# Side-chain replacements in a minibinder against FabZ

The surface that this minibinder covers on FabZ, a 3-hydroxyacyl-ACP dehydratase from Bacteroidales, is assembled from a helix, a strand and several loops. It presents aromatic and aliphatic side chains, interspersed with charged residues and accessible backbone groups.

Target sequence: MEDVEIKSLNYNQILEYQADRYPYLFFDRIDEVIPGQRCKGYKNLTHNEWFFPIHFPGDPCMPGFLQAEALTQVCALCILTLEGNKGKQVLLLSCDKLRLFQKVRPGDKMVLDTELLSYRHGIAKGKGRAMVDGKLVCSCEMTFTLSESEERKALTPKK

Starting binder, 70 residues: SEEARREAKKALRLFFGLEDPEDPNAEIFISDEEVLKAKSLADFMYERSGRAFEYWKRVVDRASKILLGN

A model of the two together, with the target as the first chain:
Amino acid sequence: MEDVEIKSLNYNQILEYQADRYPYLFFDRIDEVIPGQRCKGYKNLTHNEWFFPIHFPGDPCMPGFLQAEALTQVCALCILTLEGNKGKQVLLLSCDKLRLFQKVRPGDKMVLDTELLSYRHGIAKGKGRAMVDGKLVCSCEMTFTLSESEERKALTPKK
Amino acid sequence: SEEARREAKKALRLFFGLEDPEDPNAEIFISDEEVLKAKSLADFMYERSGRAFEYWKRVVDRASKILLGN
């Protein structure tokens, strides 16, 4: 078994591994990733996030599905950092047991703590918890897979 | 069905970042306005993100069809 390497990734390094891009990339930094095991990062929520003006005027909060997506994107680094997987496209297959405990708002630092549960026959299962100020705001389990670069080109937004 | 409508409401409330009810049998409320806003947001995201957003787009479309297509 090769030595486990604990890594941190700044935003530019994240882009080497994660194929998703603005406006569908929802974490800013990785504090720790242990390939094949777990990944922890965060997103700073600012008043400039595109979704706050429309969700909702006078009461801005992050949509729950985007919190689940953030957890999925961070969890995918558990397998994107495995040899041969760098830059592959993550495709979400299902999200289960999604629970929201309190709203996430402009000014929050949302910590994304994820763990890979299994990775077999090209299918990954993971779980994640999102926290703000040490309090749980979101939890879910996710099932996802990876696909090759040519499929990534097909998923590139038109503009 | 009443069960399908309840699951659709749960999906859309979680979509908005609302807290889960403490009582699993509690009545779940979501207005037609909130359903339409969820649909609009999902359409906006699909246009900008394409297939990366496909799973959530399907969740929202299914739920809104159940709730608005009474």

Initially, binder helix 1 and the following loop lie against target Phe56, Gly64, Phe65 and the segment from Leu98 to Phe101. Helix 2 covers target Pro23, Tyr24, Trp50, Phe56 and Phe65, while helix 3 reaches Tyr24, the target helix and the strand from Leu92 to Cys95.

All structures and effects described here come from computation, not from experiment. Each round modifies the best design so far and is compared with it; replacements always refer to the binder.

## Round 1: p.Phe15Ile

The p.Phe15Ile replacement is predicted to have essentially no effect on binding. Like phenylalanine, isoleucine at this helix 1 position rests against target Phe65, and its backbone gains a hydrogen bond with target Gly64. An aliphatic side chain thus appears adequate, but offers no clear advantage, and Phe15 is retained.

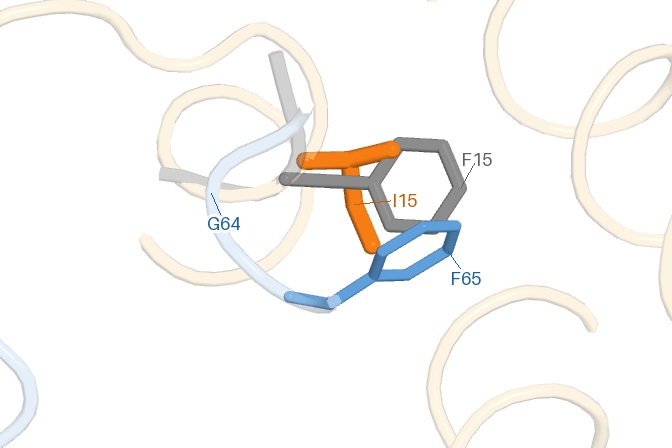
The p.Phe15Ile replacement beside target Gly64 and Phe65, with the old side chain in gray, the new one in orange and target residues in blue. Dashes in these pictures mark polar contacts in a single prediction; the text follows the consensus of the predictions, so the two can differ.

## Round 2: p.Ser49Gln/p.Ala52Lys

Variant p.Ser49Gln/p.Ala52Lys has higher predicted target affinity than the best design so far. Both positions keep their contact with target Tyr24, and Lys52, on helix 3, adds a salt bridge to target Asp20 and packing against Leu91. Along helix 2, Met45 gains target Phe65, while Leu41 and Phe44 lose target Trp50 and Arg48 loses target Pro23.

Lysine plausibly suits this site because its hydrocarbon stem can cover nonpolar groups while its amine reaches a carboxylate, although its contribution is not isolated. Both replacements are carried forward.

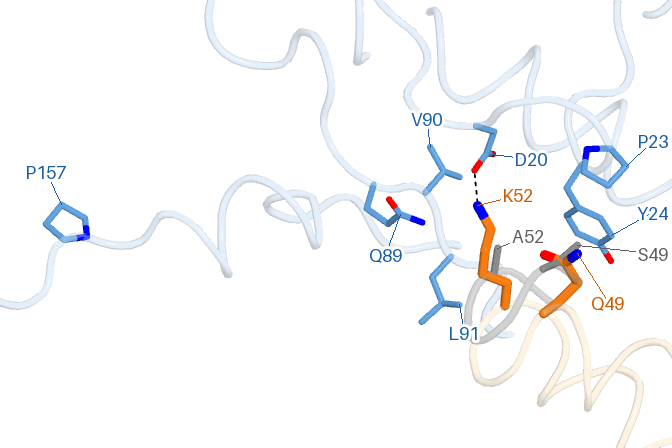
The p.Ser49Gln/p.Ala52Lys replacements with target residues including Asp20, Pro23, Tyr24 and Leu91.

## Round 3: p.Asp20Tyr/p.Phe53Trp

Engineered into the best design so far, p.Asp20Tyr/p.Phe53Trp is predicted to loosen binding greatly. Beforehand, binder loop residue Asp20 pairs with target Arg99 and hydrogen-bonds to the backbone of Leu100, while Phe53 on helix 3 meets target Phe65. The variant cannot be placed reliably on the target. Lost polar bonds or crowding by the larger indole could be responsible, and neither replacement is kept.

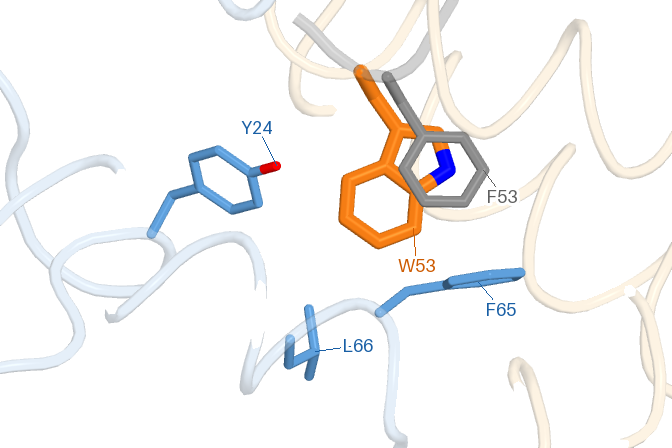
The p.Phe53Trp replacement near target Tyr24, Phe65 and Leu66.

## Round 4: p.Lys52Ala/p.Tyr55Phe

The p.Lys52Ala/p.Tyr55Phe pair is expected to weaken binding severely. Alanine still touches target Tyr24 but gives up Leu91 and the salt bridge to target Asp20. On helix 3, Phe55 lies along the target strand much as tyrosine does, yet lacks the hydroxyl that bonds to the backbone of Cys95. Binder Met45 also loses target Phe65.

The missing polar interactions probably outweigh new hydrogen bonds from the helix 1 backbone to target His55 and Phe65, though the cost cannot be divided between the replacements. Lys52 and Tyr55 stay.

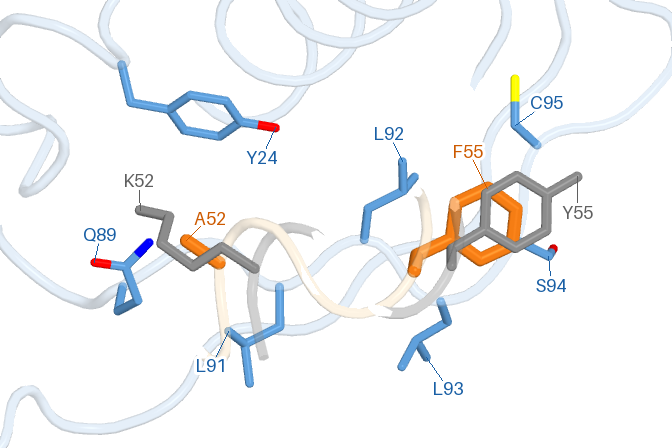
The p.Lys52Ala/p.Tyr55Phe replacements with target Tyr24, Gln89 and Leu91 through Cys95.

## Round 5: p.Leu14His/p.Gln49Glu

For variant p.Leu14His/p.Gln49Glu, computed affinity is higher than for the best design so far. His14, on helix 1, preserves the packing of leucine against target Leu98 and Leu100, and restores a main-chain hydrogen bond with Gly64 present in the starting design. Glu49, on helix 2, remains against target Tyr24. Binder Arg48 now engages target Pro23 and Trp50, whereas binder Asp20 loses its salt bridge to target Arg99.

Neither new side chain acquires a partner, so the benefit may reflect a subtly different seating of the binder. Both replacements are adopted, with no separate credit to either.

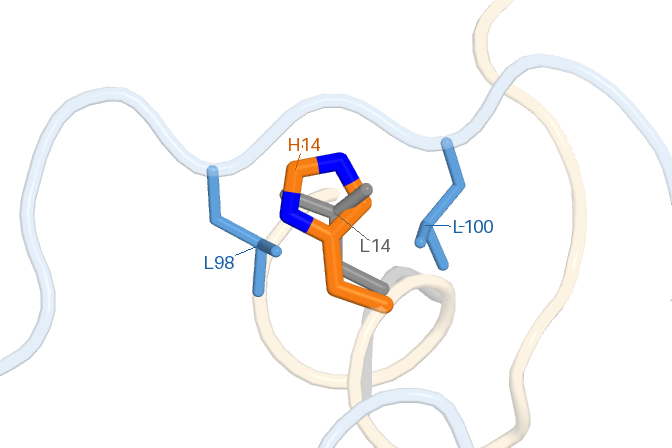
The p.Leu14His replacement beside target Leu98 and Leu100.

## Round 6: p.Phe16Leu

Introduced into the best design so far, p.Phe16Leu tightens modelled binding. This helix 1 residue keeps its packing against target His55 and the hydrogen bond from its backbone to that residue. It no longer contacts target Phe56, which binder Lys37 now meets instead. The smaller leucine may leave room for helix 2 to settle against this target loop. Leu16 is carried forward.

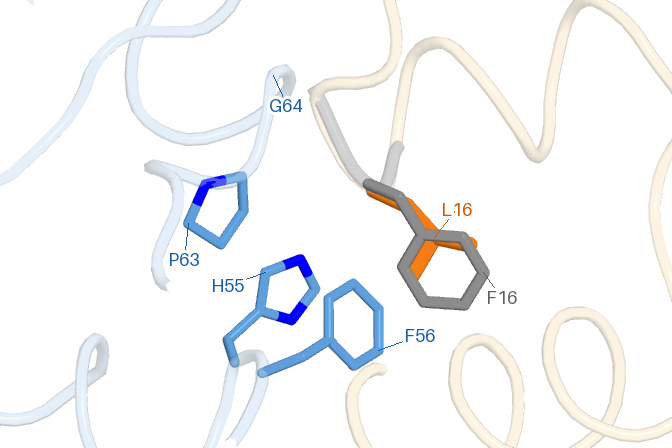
The p.Phe16Leu replacement with target His55, Phe56, Pro63 and Gly64.

## Round 7: p.His14Trp/p.Trp56Phe

The p.His14Trp/p.Trp56Phe pair is predicted to weaken binding. Trp14 reproduces the contacts of histidine. On helix 3, however, Phe56 retains only target Phe65 and Leu92, losing Ala68, Cys95, Leu98 and the hydrogen bond to Glu69; binder Arg51 gains target Leu91. A phenyl ring has neither the reach nor the NH donor of an indole, making position 56 the likelier, though unproven, cause. The pair is set aside.

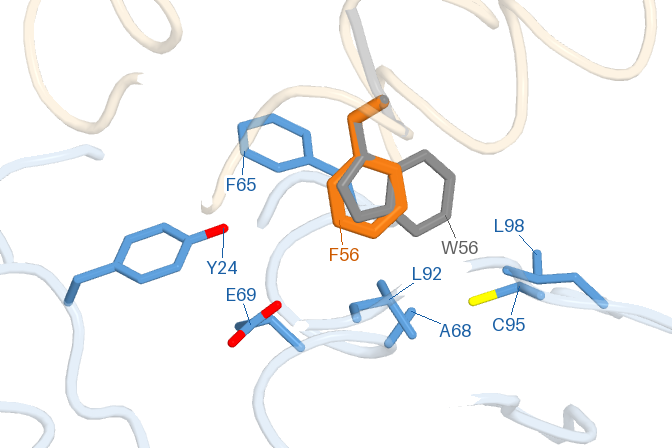
The p.Trp56Phe replacement among target residues including Phe65, Ala68, Glu69 and Leu92.

## Round 8: p.Arg48Tyr

Variant p.Arg48Tyr has lower predicted affinity than the best design so far. Arginine extends from helix 2 to lie against target Pro23 and Trp50, whereas tyrosine finds no persistent partner. A long, flexible side chain apparently fits these loop residues better than a rigid ring, and Arg48 remains.

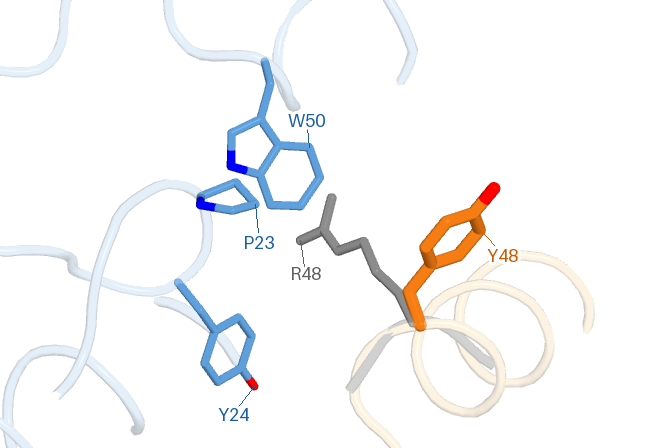
The p.Arg48Tyr replacement near target Pro23, Tyr24 and Trp50.

## Round 9: p.Met45His/p.Phe53Val

Built into the best design so far, p.Met45His/p.Phe53Val is computed to loosen binding sharply. Met45, on helix 2, spans target Tyr24, Trp50 and Phe65, and binder Phe53 also leans on Phe65. No dependable arrangement emerges for the variant complex. A polar imidazole and a short valine would both be plausible ways to spoil coverage of this aromatic patch, but their effects are not separated. Neither is adopted.

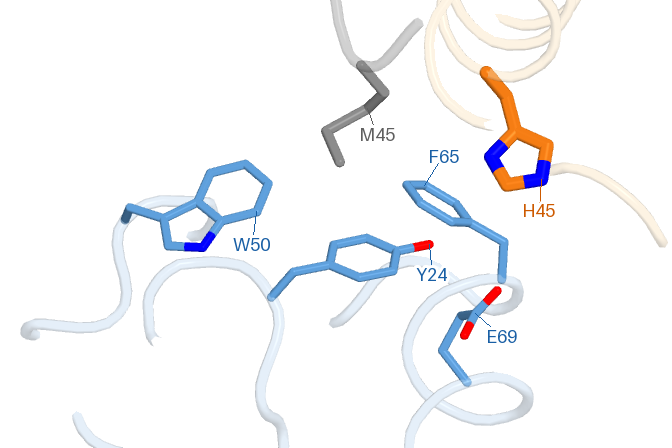
The p.Met45His replacement, superimposed on the earlier design's pose, with target Tyr24, Trp50, Phe65 and Glu69.

## Round 10: p.Gly17Asp

The p.Gly17Asp replacement greatly weakens predicted binding. Gly17, in the loop after helix 1, only grazes target Cys61 through Gly64, Leu100 and Lys103. Aspartate presses against Met62, Pro63, Gly64 and Leu100, and binder His14 loses its main-chain bond with Gly64. The added contacts probably represent crowding, with a carboxylate forced into largely nonpolar surroundings. Glycine is kept.

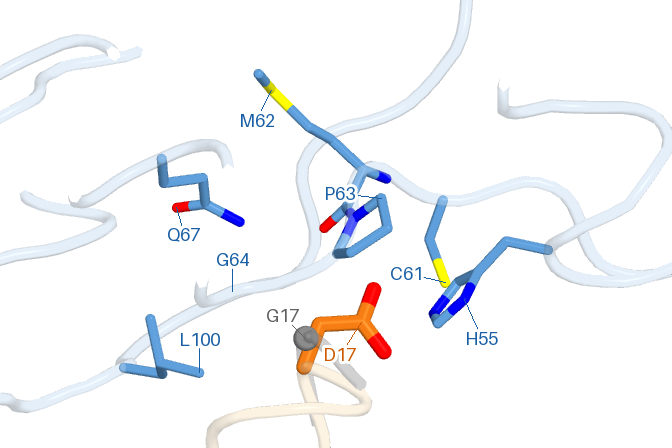
The p.Gly17Asp replacement with target residues including Met62, Pro63, Gly64 and Leu100.

## Round 11: p.Asp20Ile/p.Phe44Leu

Variant p.Asp20Ile/p.Phe44Leu has far lower modelled affinity than the best design so far. Its position on the target is too uncertain to assign contacts. Isoleucine cannot reproduce the hydrogen bond from the side chain of binder Asp20 to the backbone of target Leu100, while Phe44, on helix 2, merely brushes target Trp50. This suggests position 20 as the cause, although Phe44 could matter to the binder's own fold. Both replacements are discarded.

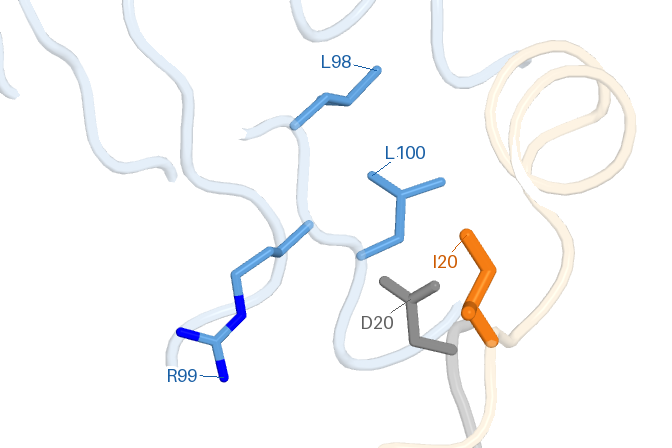
The p.Asp20Ile replacement, overlaid on the earlier design's pose, beside target Leu98, Arg99 and Leu100.

## Round 12: p.Asp20Tyr

Engineered alone into the best design so far, p.Asp20Tyr is predicted to loosen binding drastically. Tyrosine makes no lasting contact, so the main-chain and side-chain hydrogen bonds to target Leu100 disappear, and neighbouring binder Glu19 leaves target Phe101. A new backbone bond between binder Phe15 and target Phe65 does not compensate.

This replacement therefore suffices for a large loss without its partner from round 3. Aspartate, which is retained, seems to fasten the binder loop to the target backbone.

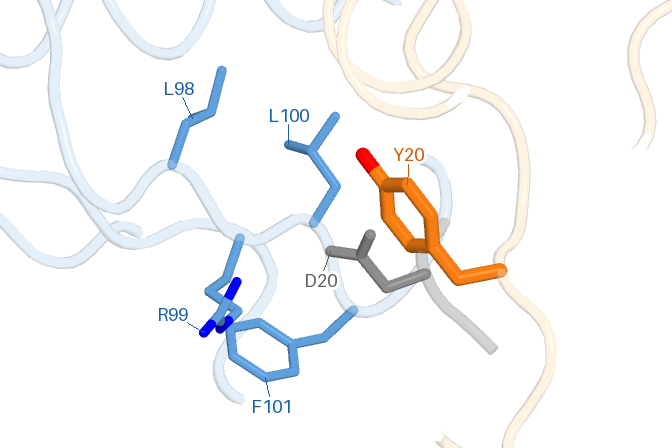
The p.Asp20Tyr replacement alongside target Leu98 through Phe101.

## Round 13: p.His14Val/p.Tyr55Ser

The p.His14Val/p.Tyr55Ser pair is expected to weaken binding greatly. Val14 maintains the contacts of histidine. Ser55 hydrogen-bonds to the backbone of target Leu92 but forfeits the packing along Leu93, Ser94 and Cys95 and the bond to the Cys95 backbone; binder Lys52 gains target Leu91. As in round 4, removing Tyr55 accompanies a large loss, although neither round isolates it. The variant is not pursued.

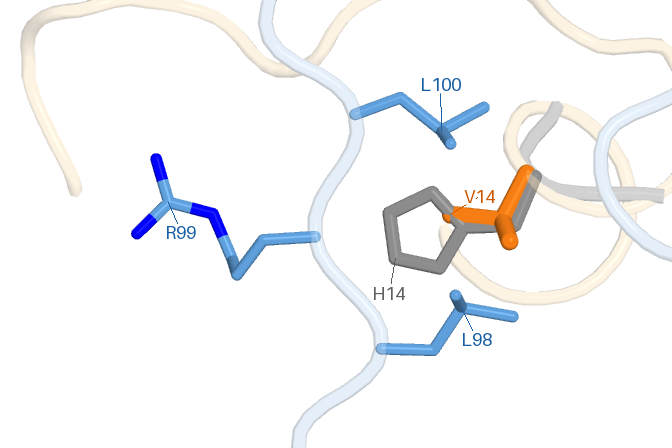
The p.His14Val replacement near target Leu98, Arg99 and Leu100.

## Round 14: p.Trp56Val

The computed affinity of variant p.Trp56Val is far below that of the best design so far. Tryptophan bridges target Phe65 and Ala68 in the helix, Leu92 and Cys95 in the strand, and Leu98, while donating a hydrogen bond to Glu69. Valine reaches only Phe65.

The disturbance spreads: binder Leu41 and Met45 lose target Phe65, and Arg48 loses target Trp50. New contacts, including a salt bridge from binder Lys52 to target Glu69, apparently cannot make up for the vacated space. Trp56 stays.

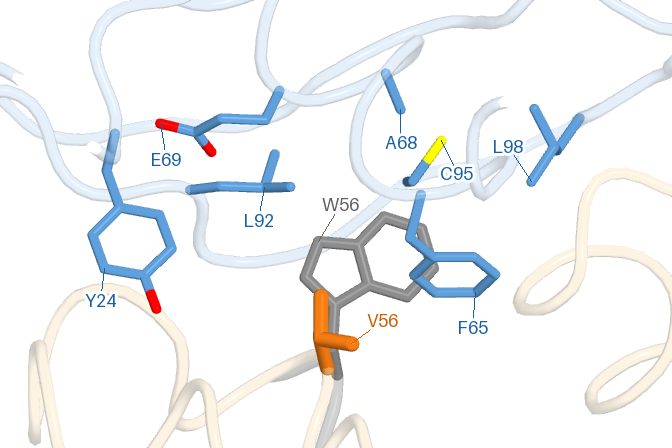
The p.Trp56Val replacement among target Tyr24, Phe65, Ala68, Glu69, Leu92, Cys95 and Leu98.

## Round 15: p.Leu16Thr/p.Gly17Gln

Placed in the best design so far, p.Leu16Thr/p.Gly17Gln severely loosens predicted binding. Thr16 scarcely reaches target His55, losing the packing and hydrogen bond there. Gln17 contacts target Cys61, Pro63 and Lys103 and hydrogen-bonds to Gln67 and the Gly64 backbone. Despite some added packing elsewhere, binder Phe15 loses its main-chain bond with Gly64, and Lys37 leaves target Phe56.

As with aspartate, a side chain at position 17 may displace helix 1, though threonine could also contribute. Neither replacement is kept.

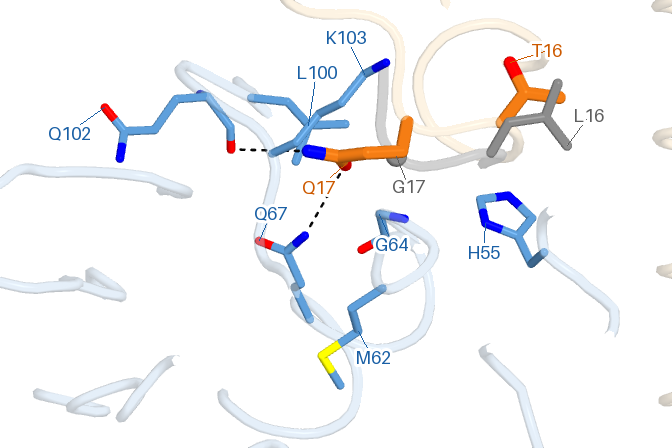
The p.Leu16Thr/p.Gly17Gln replacements with target residues including His55, Gly64, Gln67 and Lys103.

## Round 16: p.Glu49Phe

The p.Glu49Phe replacement leaves predicted binding about the same. Phenylalanine keeps target Tyr24 and adds Pro23, but neighbouring binder Arg48 loses target Pro23 and Trp50. The gain and losses plausibly cancel, and Glu49 remains.

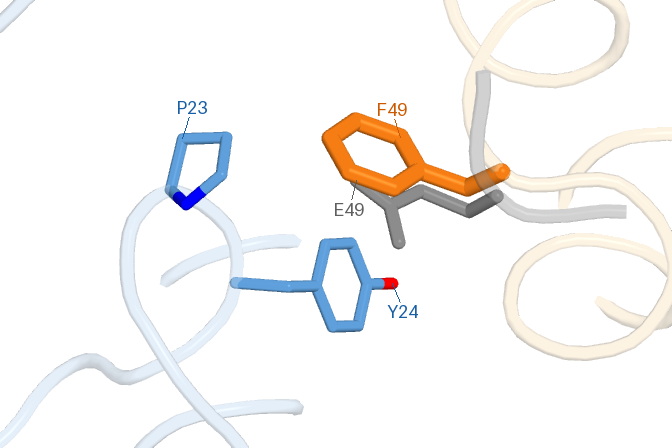
The p.Glu49Phe replacement beside target Pro23 and Tyr24.

## Round 17: p.Arg48Ile

Variant p.Arg48Ile has much lower predicted affinity than the best design so far. Short, branched isoleucine is unlikely to match the reach of arginine toward target Pro23 and Trp50, and the variant yields no trustworthy placement. Those contacts alone do not explain the size of the effect, since round 16 loses them at little net cost. Arg48 is retained.

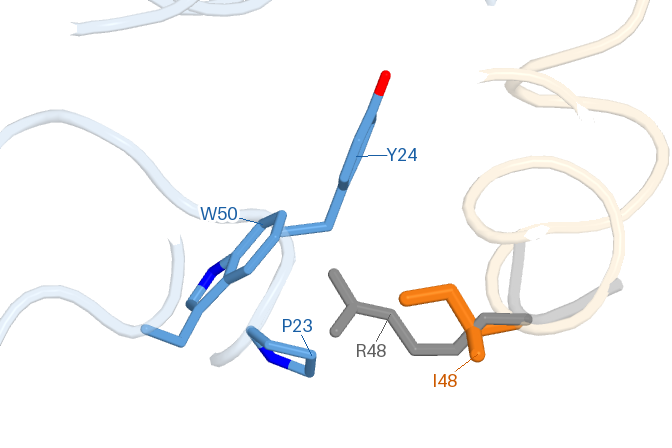
The p.Arg48Ile replacement, mapped onto the earlier design's pose, with target Pro23, Tyr24 and Trp50.

## The design carrying p.Leu14His/p.Phe16Leu/p.Ser49Glu/p.Ala52Lys

The highest-ranked variant is that of round 6, which incorporates the changes of rounds 2 and 5. It is predicted to bind far better than the starting design, and its interface is modelled with confidence.

Its sequence: SEEARREAKKALRHFLGLEDPEDPNAEIFISDEEVLKAKSLADFMYEREGRKFEYWKRVVDRASKILLGN

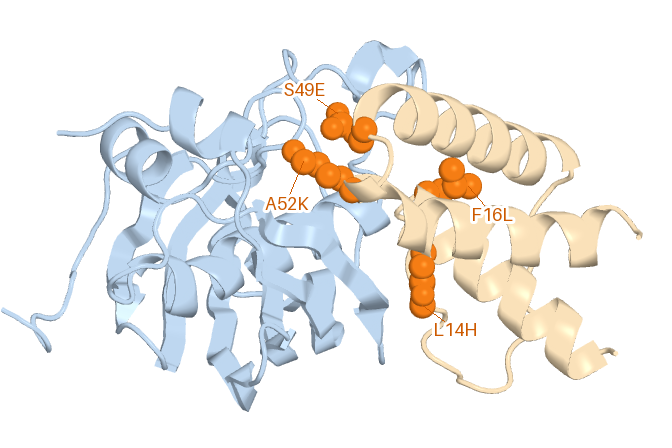
The whole final complex, with the target in pale blue, the binder in pale orange and side chains that differ from the start as orange spheres.

## What this FabZ surface asks of a binder

The predictions favor hydrophobic coverage of target Phe65, supplied by binder Phe15, Leu41, Met45, Phe53 and Trp56. Among these, the evidence is clearest for tryptophan at 56, which combines a broad ring with a donor for target Glu69. Single replacements also support aspartate at binder position 20, bonded to the backbone of target Leu100, glycine at 17, where the chains approach closely, and arginine at 48. Leucine is preferred to phenylalanine at 16, beside target His55.

Paired replacements give less direct support to methionine at 45, phenylalanine at 53, lysine at 52 opposite target Asp20, and tyrosine at 55 along the target strand. His14 and Glu49 are favored as a pair, and there is some latitude for isoleucine at 15 or phenylalanine at 49.

The predictions argue against adding a side chain at 17, shrinking residue 56, or putting aromatic or branched hydrophobic residues at 20 or 48. Extra contacts appear to be of little value when they come at the expense of the main-chain hydrogen bonds between helix 1 and target Gly64.